Nanobody substitutions at the helical surface of an Hpt domain

A phenylalanine, lying one helical turn from a glycine and a serine, marked the modelled binding site on the target, an Hpt domain-containing protein from Rhodobacterales. Beside it ran a hydrophobic strip edged by acidic residues. All structures and binding effects described here were computed, not measured, and would need confirmation by experiment.

Target sequence: MINWNKADELREDIGVDDFGEIVEVFLQEVEEELATLTDKPVAELPASMHFLKGSALNLGFEDFAEKCRQGERAANQIEISALLSCYNASKKQFLEKYQLD

Starting nanobody (VHH) sequence: EVQLVESGGGVVQPGGSLRLSCAASGFGFRILIGYWYRQAAGIERELIARISIYGILDYVDSVKGRFTISRDNSENTMYLQMNSLRAEDTGLYYCAKIIYNREDPSVPKIWGQGTLVTVSS

Predicted complex (target, then binder):
């Protein structure tokens, strides 16, 4: 689920003409962090989850943000494949909504 | 923590030139998009020039051909070269930037304090 009011607020704050470029940067930073998860020790995962949660909330990715919050609190129980699936579904919906795909 | 400082404003005769600078200071951010605005007395702040992440330049019609926005290789300093200045260009000039703050992860728009440009004989 995406909080479209939050996403629209971000779009208005940035400006419609600049939104696509900014979203691309945001998603690139998120995906770079996601790619590191399998290679880091469990002790480092809460910081990654905190970063991913903050990014998700800014985009309105509420389901993804909740998974990141749960992983921040219980890092040894993170299911990375489920996290990636949730992110990819959210990304697809978001890009389709704003015609950025 | 991230601050924008404009400089280069001053008094100039009609037909003259000025170069404004906008330096970003601080750490832990990327500069994404740069803007120049101006505000004449009693009027709303007007966007006059923009440089995108990819270096695409946009200008309002009243400054096209006279003003040039640019940035240095580090992208921390942005410039506005103002040529063929006119009395109506008088005003307070603000830079603004959208940055990526990696620590908060956010994309705030930040503003400078403004630099005054006066075009008069």
């Amino acid at each position: 689920m995406i909080n479209w009011n939050k996403a629209d607020e971000l779009r208005e704050d940035i400006g419609v003409d600049d939104f696509g470029e900014i979203v691309e940067v945001f998603l690139q930073e998120v995906e770079e962090e996601l790619a590191t998860l399998t290679d880091k020790p469990v002790a480092e995962l809460p910081a990654s989850m905190h970063f991913l949660k903050g990014s998700a909330l800014n985009l309105g990715f509420e389901d993804f943000a909740e998974k990141c919050r749960q992983g921040e609190r219980a890092a040894n129980q993170i299911e990375i494949s489920a996290l990636l699936s949730c992110y990819n579904a959210s990304k697809k919906q978001f890009l389709e909504k704003y015609q950025l795909d | 923590e991230v601050q924008l400082v404009e400089s280069g404003g001053g008094v100039v005769q009609p037909g003259g030139s000025l170069r404004l600078s906008c330096a970003a200071s601080g750490f832990g951010f990327r500069i994404l998009i740069g803007y120049w605005y101006r505000q004449a007395a009693g009027i709303e702040r007007e966007l006059i020039a923009r440089i995108s992440i990819y270096g695409i330049l946009d200008y309002v019609d009243s400054v096209k051909g006279r003003f040039t926005i640019s940035r240095d290789n580090s992208e921390n300093t942005m410039y506005l070269q103002m040529n063929s200045l006119r009395a109506e260009d008088t005003g307070l000039y603000y830079c603004a930037k959208i940055i990526y703050n990696r620590e908060d992860p956010s994309v705030p728009k930040i503003w400078g304090q403004g630099t005054l440009v006066t075009v008069s004989s």

Residues were numbered sequentially along each chain, not by an antibody convention. Every substitution was in the binder, and each variant was compared with the parent sequence, the best design up to that point.

The first variant was I53→K + I98→L + Y100→N. I53 in CDR2 had contacted target E21, while in CDR3, I98 had rested on target I14 and Y100 on F26 and E29. As a result of these substitutions, predicted affinity fell sharply, and the parent was kept. No reliable complex emerged, leaving the cause unresolved.

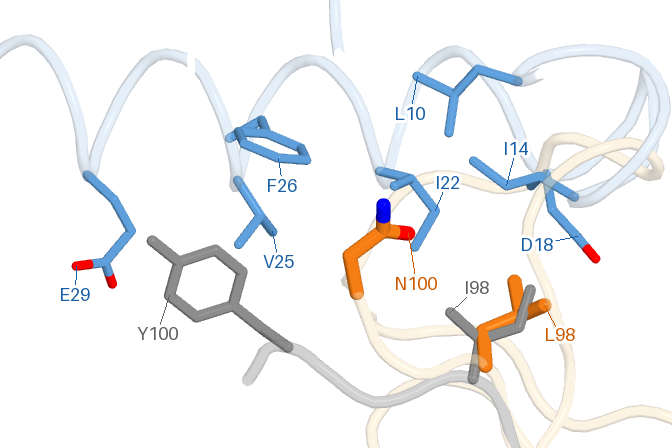
Y100→N and I98→L overlaid on the parent's pose near target I14, F26 and E29, with old side chains gray, new ones orange and target residues blue. Dashes in these pictures mark polar contacts in a single prediction; the text goes by what most predictions agree on, which may be fewer bonds.

E103→P replaced a CDR3 glutamate that had no stable target contact. Placed in the parent sequence, it shifted predicted binding favorably and was carried forward. P103 only grazed target F51, but binder D104 gained a hydrogen bond to target H50. Proline may have stiffened the loop, or helped by removing a negative charge near an acidic target.

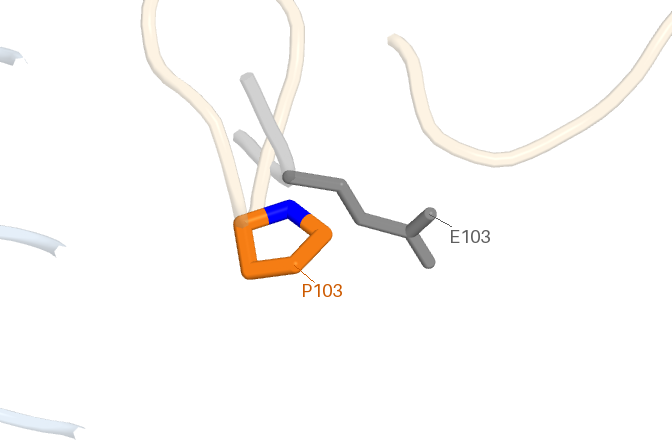
E103→P, with no target residue near enough to be drawn.

R30→M + R50→N + P105→V replaced two arginines, R30 paired with target E29 and R50 with D18 and E21, and a proline seated on target F51, G54 and S55. Given these substitutions, the binder was expected to bind far worse, and they were dropped. No dependable pose was found, possibly because charge pairing and packing were disturbed together.

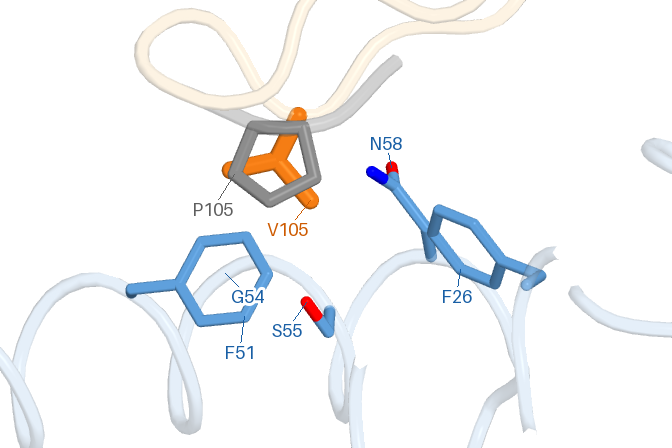
P105→V beside target F51, G54, S55 and N58.

P105→Q changed only that proline, which had also made a backbone hydrogen bond to target N58. The predicted change in binding was a large decrease, so proline stayed. Glutamine kept the N58 bond and added others to target S55 and the F51 backbone, but binder R102 lost its salt bridges to target E29 and E33, and Y100 left target V25. The new bonds apparently could not offset a disturbed CDR3.

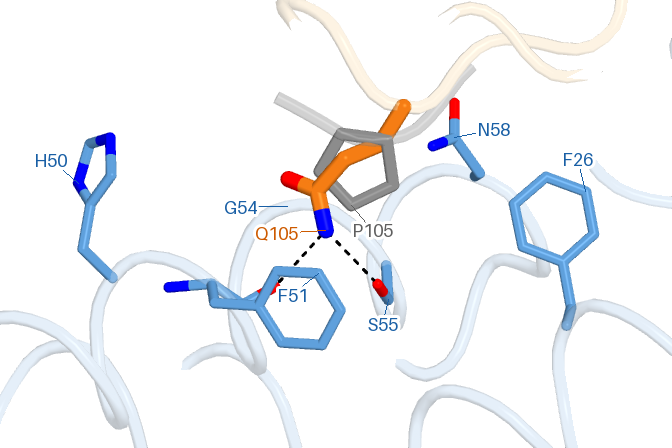
P105→Q beside target H50, F51, G54, S55 and N58.

R30→D + I53→L + Y100→H altered the residues meeting target E29, E21 and the V25/F26/E29 patch, respectively. Computed affinity dropped steeply as a result, and the parent stood. D30 made no lasting contact, L53 merely brushed the target, and H100 engaged only E29, which also lost binder R102. Charge repulsion and reduced hydrophobic cover were both plausible causes.

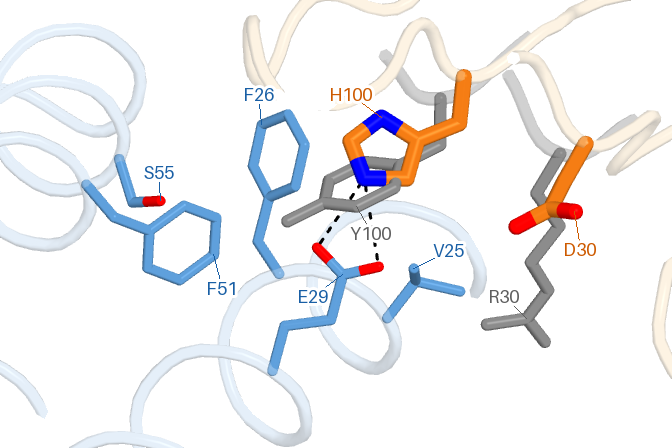
Y100→H and R30→D near target V25, F26 and E29.

I33→H + R50→K + Y100→K replaced a CDR1 isoleucine lying against target D18 and I22, the arginine bridging D18 and E21, and the tyrosine over F26. In the parent sequence, the set shifted predicted binding very unfavorably and was discarded. Without a credible pose, the loss could not be traced to particular contacts.

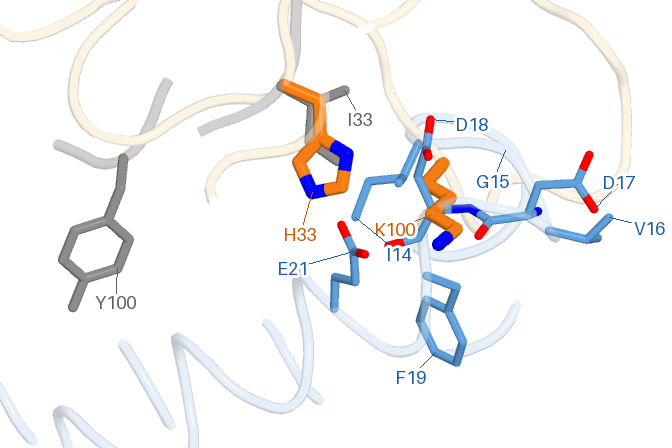
Y100→K and I33→H overlaid on the parent's pose, with target I14, D17, D18 and E21.

Y35→K + R50→N + Y100→K changed the same arginine and tyrosine along with Y35, which had hydrogen-bonded to target D18. With these, the binder was predicted to bind much more weakly, and the parent was retained. K35 formed a salt bridge with target D18 and K100 with E29, but N50 scarcely reached D18, and binder I53, R102 and D104 lost polar contacts. The new ion pairs seemingly did not make up for those lost.

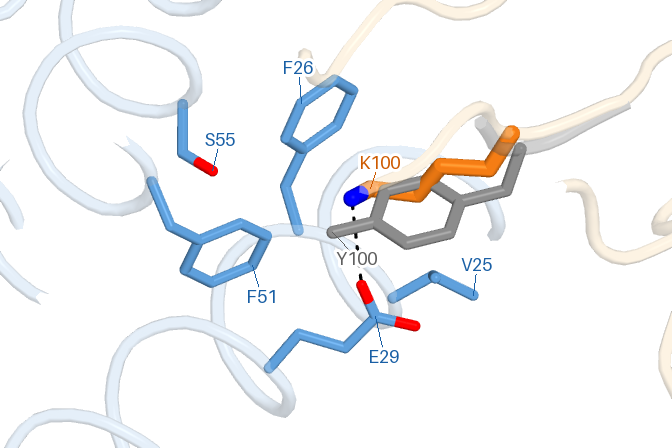
Y100→K near target V25, F26 and E29.

Y100→R + D104→E + V107→L altered the tyrosine over target F26, the aspartate bonded to H50, and a valine touching I14, I22 and F26. The computed effect on binding was a large loss, and none was kept. R100 paired with target E29 while binder R102 lost that partner. E104 lost target H50, L107 lost I14, and P105 slipped off F51 and S55, suggesting that the loop had been displaced.

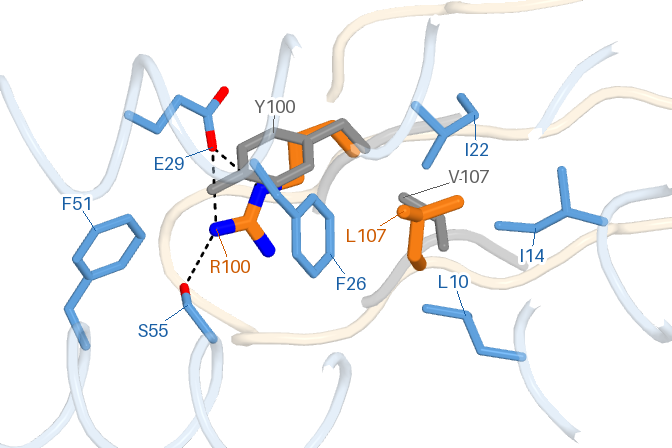
Y100→R and V107→L near target I22, F26, E29, F51 and S55.

R30→E + R50→Y + S52→R replaced the arginines paired with target E29, D18 and E21, plus a serine that skimmed E21. Predicted affinity consequently decreased greatly, and the variant was set aside. It could not be placed reliably on the target, perhaps because an arginine at 52 could not stand in for those removed.

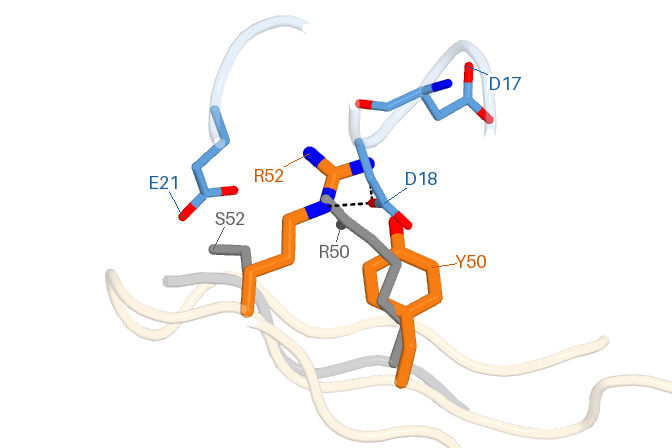
S52→R and R50→Y near target D17, D18 and E21.

P105→A put a smaller residue in place of the proline on target F51, G54 and S55. Introduced into the parent sequence, it shifted modelled binding strongly for the worse and was rejected. Alanine kept target F51, S55 and N58 but lost G54, and binder D104 traded its bond to H50 for a backbone bond to N58. Since glutamine had also fared badly, the proline ring probably supplied both fit and backbone restraint.

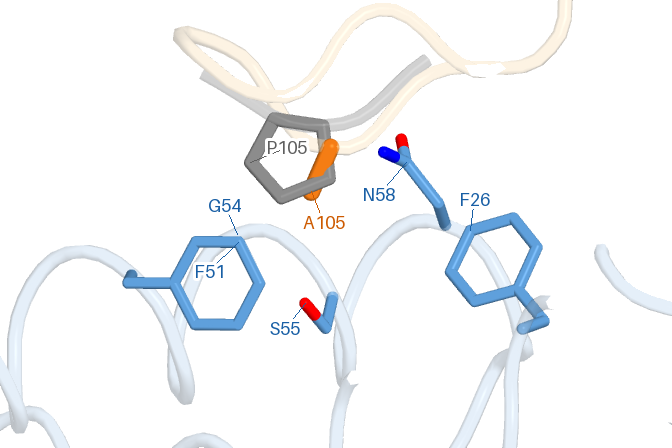
P105→A beside target F51, G54, S55 and N58.

In G34→E + V107→A + P108→D, only the valine had made steady contact, with target I14, I22 and F26. Given this set, the binder was expected to bind better, and the variant became the parent sequence. A107 touched only F26, and neither new acid engaged the target. Binder I33 gained contact with target E21 and I98 with I22, while the D104 bond to H50 disappeared. The loops may have resettled, but the contacts did not clearly explain the gain.

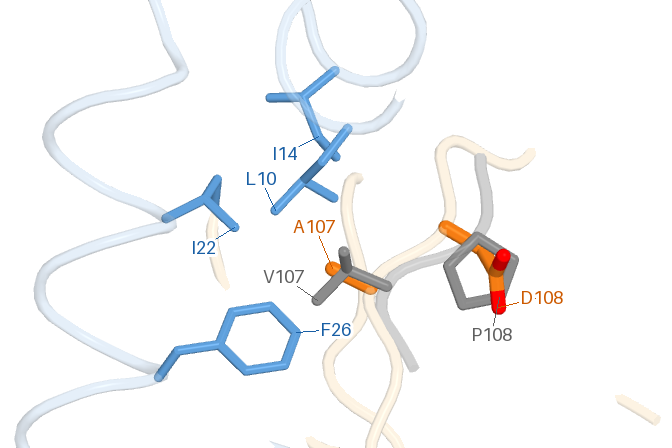
V107→A and P108→D near target I14, I22 and F26.

Y35→K + I53→R + D58→T replaced the tyrosine bonded to target D18, the isoleucine on E21, and an aspartate with no stable contact. The predicted change in binding was an increase, and all three were carried forward. K35 formed a salt bridge with target D18. R53 kept the E21 contacts, lay against V25, paired with E24 and hydrogen-bonded to Q28, while T58 stayed unengaged and I33 lost target I22. Better charge matching was the likely reason, although no substitution was isolated and K35 had earlier appeared in a losing combination.

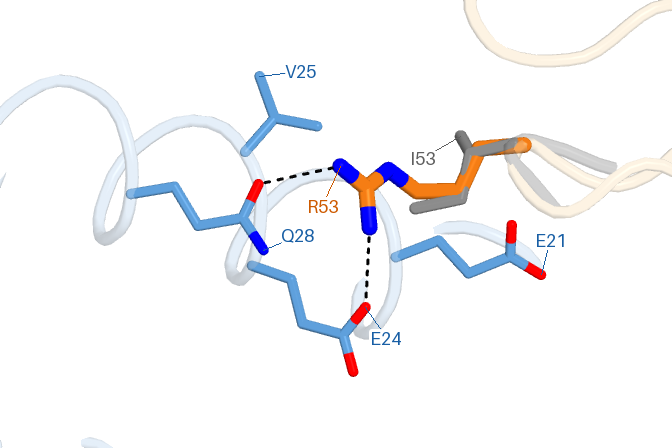
I53→R near target E21, E24, V25 and Q28.

E34→Q neutralized a CDR1 glutamate with no regular target partner. Predicted affinity held about level as a result, and E34 was retained. Glutamine made no steady contact either, suggesting that the charge here mattered little.

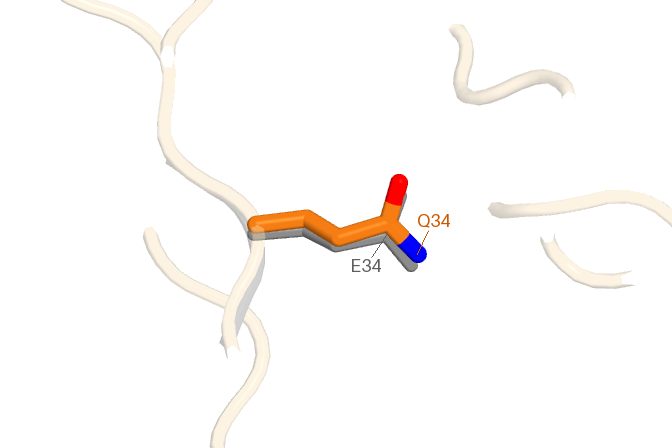
E34→Q, with no target residue within drawing distance.

I33→L + Y100→F + P105→K changed the residues on target D18/E21, V25/F26/E29 and F51/G54/S55, respectively. Placed in the parent sequence, they moved predicted binding sharply downward and were dropped. L33 added target I22, but F100 kept only F26, K105 lost G54 and S55, and binder R102 lost E29 and F51. Judging from the single substitutions at 105, removing the proline could have been enough.

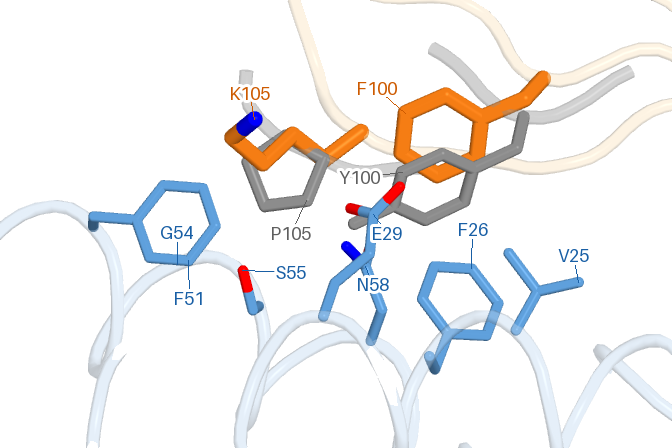
P105→K and Y100→F near target F26, E29, F51 and N58.

L32→I + R50→Q + Y100→N replaced a leucine on target I22 and V25, the arginine bridging D18 and E21, and the tyrosine over F26. So altered, the binder was predicted to bind far worse, and the parent remained. I32 preserved the leucine's contacts, whereas Q50 lost both salt bridges and N100 lost target V25 despite bonding to E29. The latter two were therefore the likelier causes.

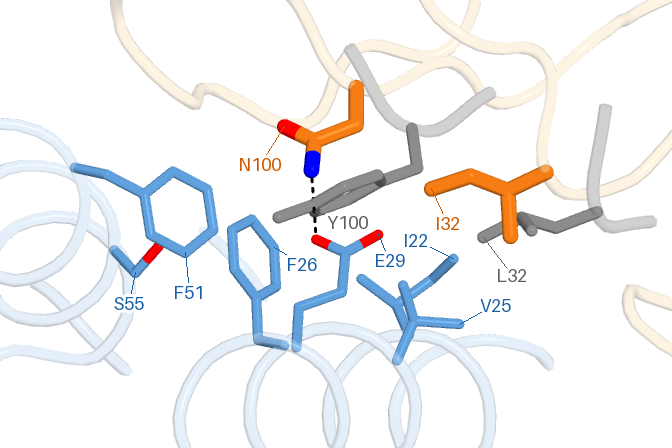
Y100→N and L32→I near target I22, V25, F26 and E29.

A107→F enlarged a residue that had touched only target F26. The computed change in binding was essentially none, and alanine stayed. Phenylalanine reached target I22, V25, F26 and L59, but binder L32 lost I22 and Y100 lost F26. The ring appeared to take over surface that its neighbors had already covered.

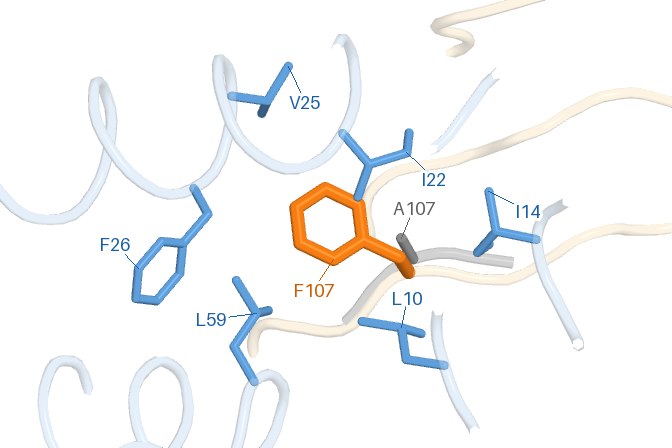
A107→F among target I22, V25, F26 and L59.

R53→H + I98→M + Y100→I replaced the arginine spanning target E21 to Q28, the isoleucine on I14, D18 and I22, and the tyrosine on V25, F26 and E29. As a result, predicted affinity declined heavily, and the parent was kept. H53 lost target E24 and Q28, M98 lost D18, and I100 held only F26. Lost polar bonds and thinner packing may both have contributed.

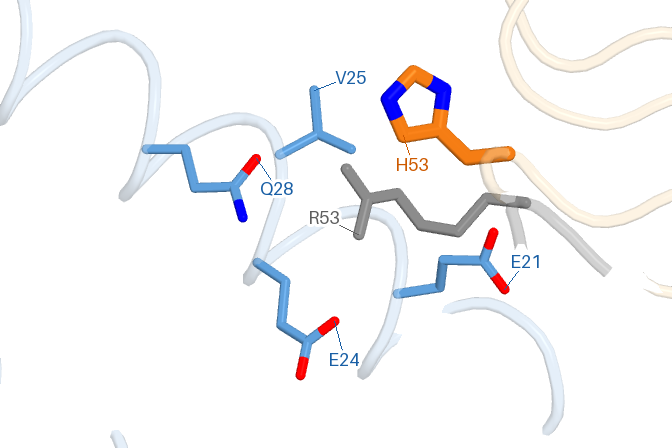
R53→H near target E21, E24, V25 and Q28.

The best design overall carried G34→E + Y35→K + I53→R + D58→T + E103→P + V107→A + P108→D. It had a confidently modelled interface and was predicted to bind far better than the start.

Final sequence: EVQLVESGGGVVQPGGSLRLSCAASGFGFRILIEKWYRQAAGIERELIARISRYGILTYVDSVKGRFTISRDNSENTMYLQMNSLRAEDTGLYYCAKIIYNRPDPSADKIWGQGTLVTVSS

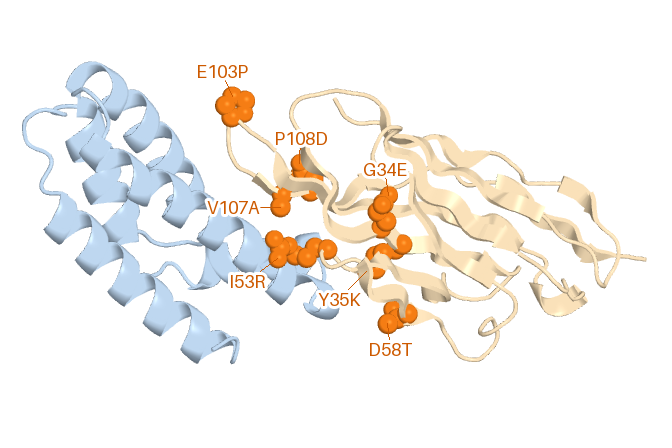
The final complex, with the target pale blue, the binder pale orange and side chains differing from the start as orange spheres.

Overall, the predictions favored positive side chains facing the target's acids: binder R30 and R102 at E29, K35 at D18, R50 at D18 and E21, and R53 at E24. Between these, aliphatic L32, I33 and I98 and the tyrosine at 100 covered the target's I14, I22, V25 and F26 strip and its edges. The clearest preference was for proline at 105, against target F51, G54 and S55, and proline at 103 also helped. Position 107 accepted alanine or phenylalanine, and position 34 glutamate or glutamine. The predictions argued against replacing P105 and against adding contacts that displaced existing ones. Every variant lacking R30, R50 or Y100 was also predicted to bind far worse, although those residues were never changed alone.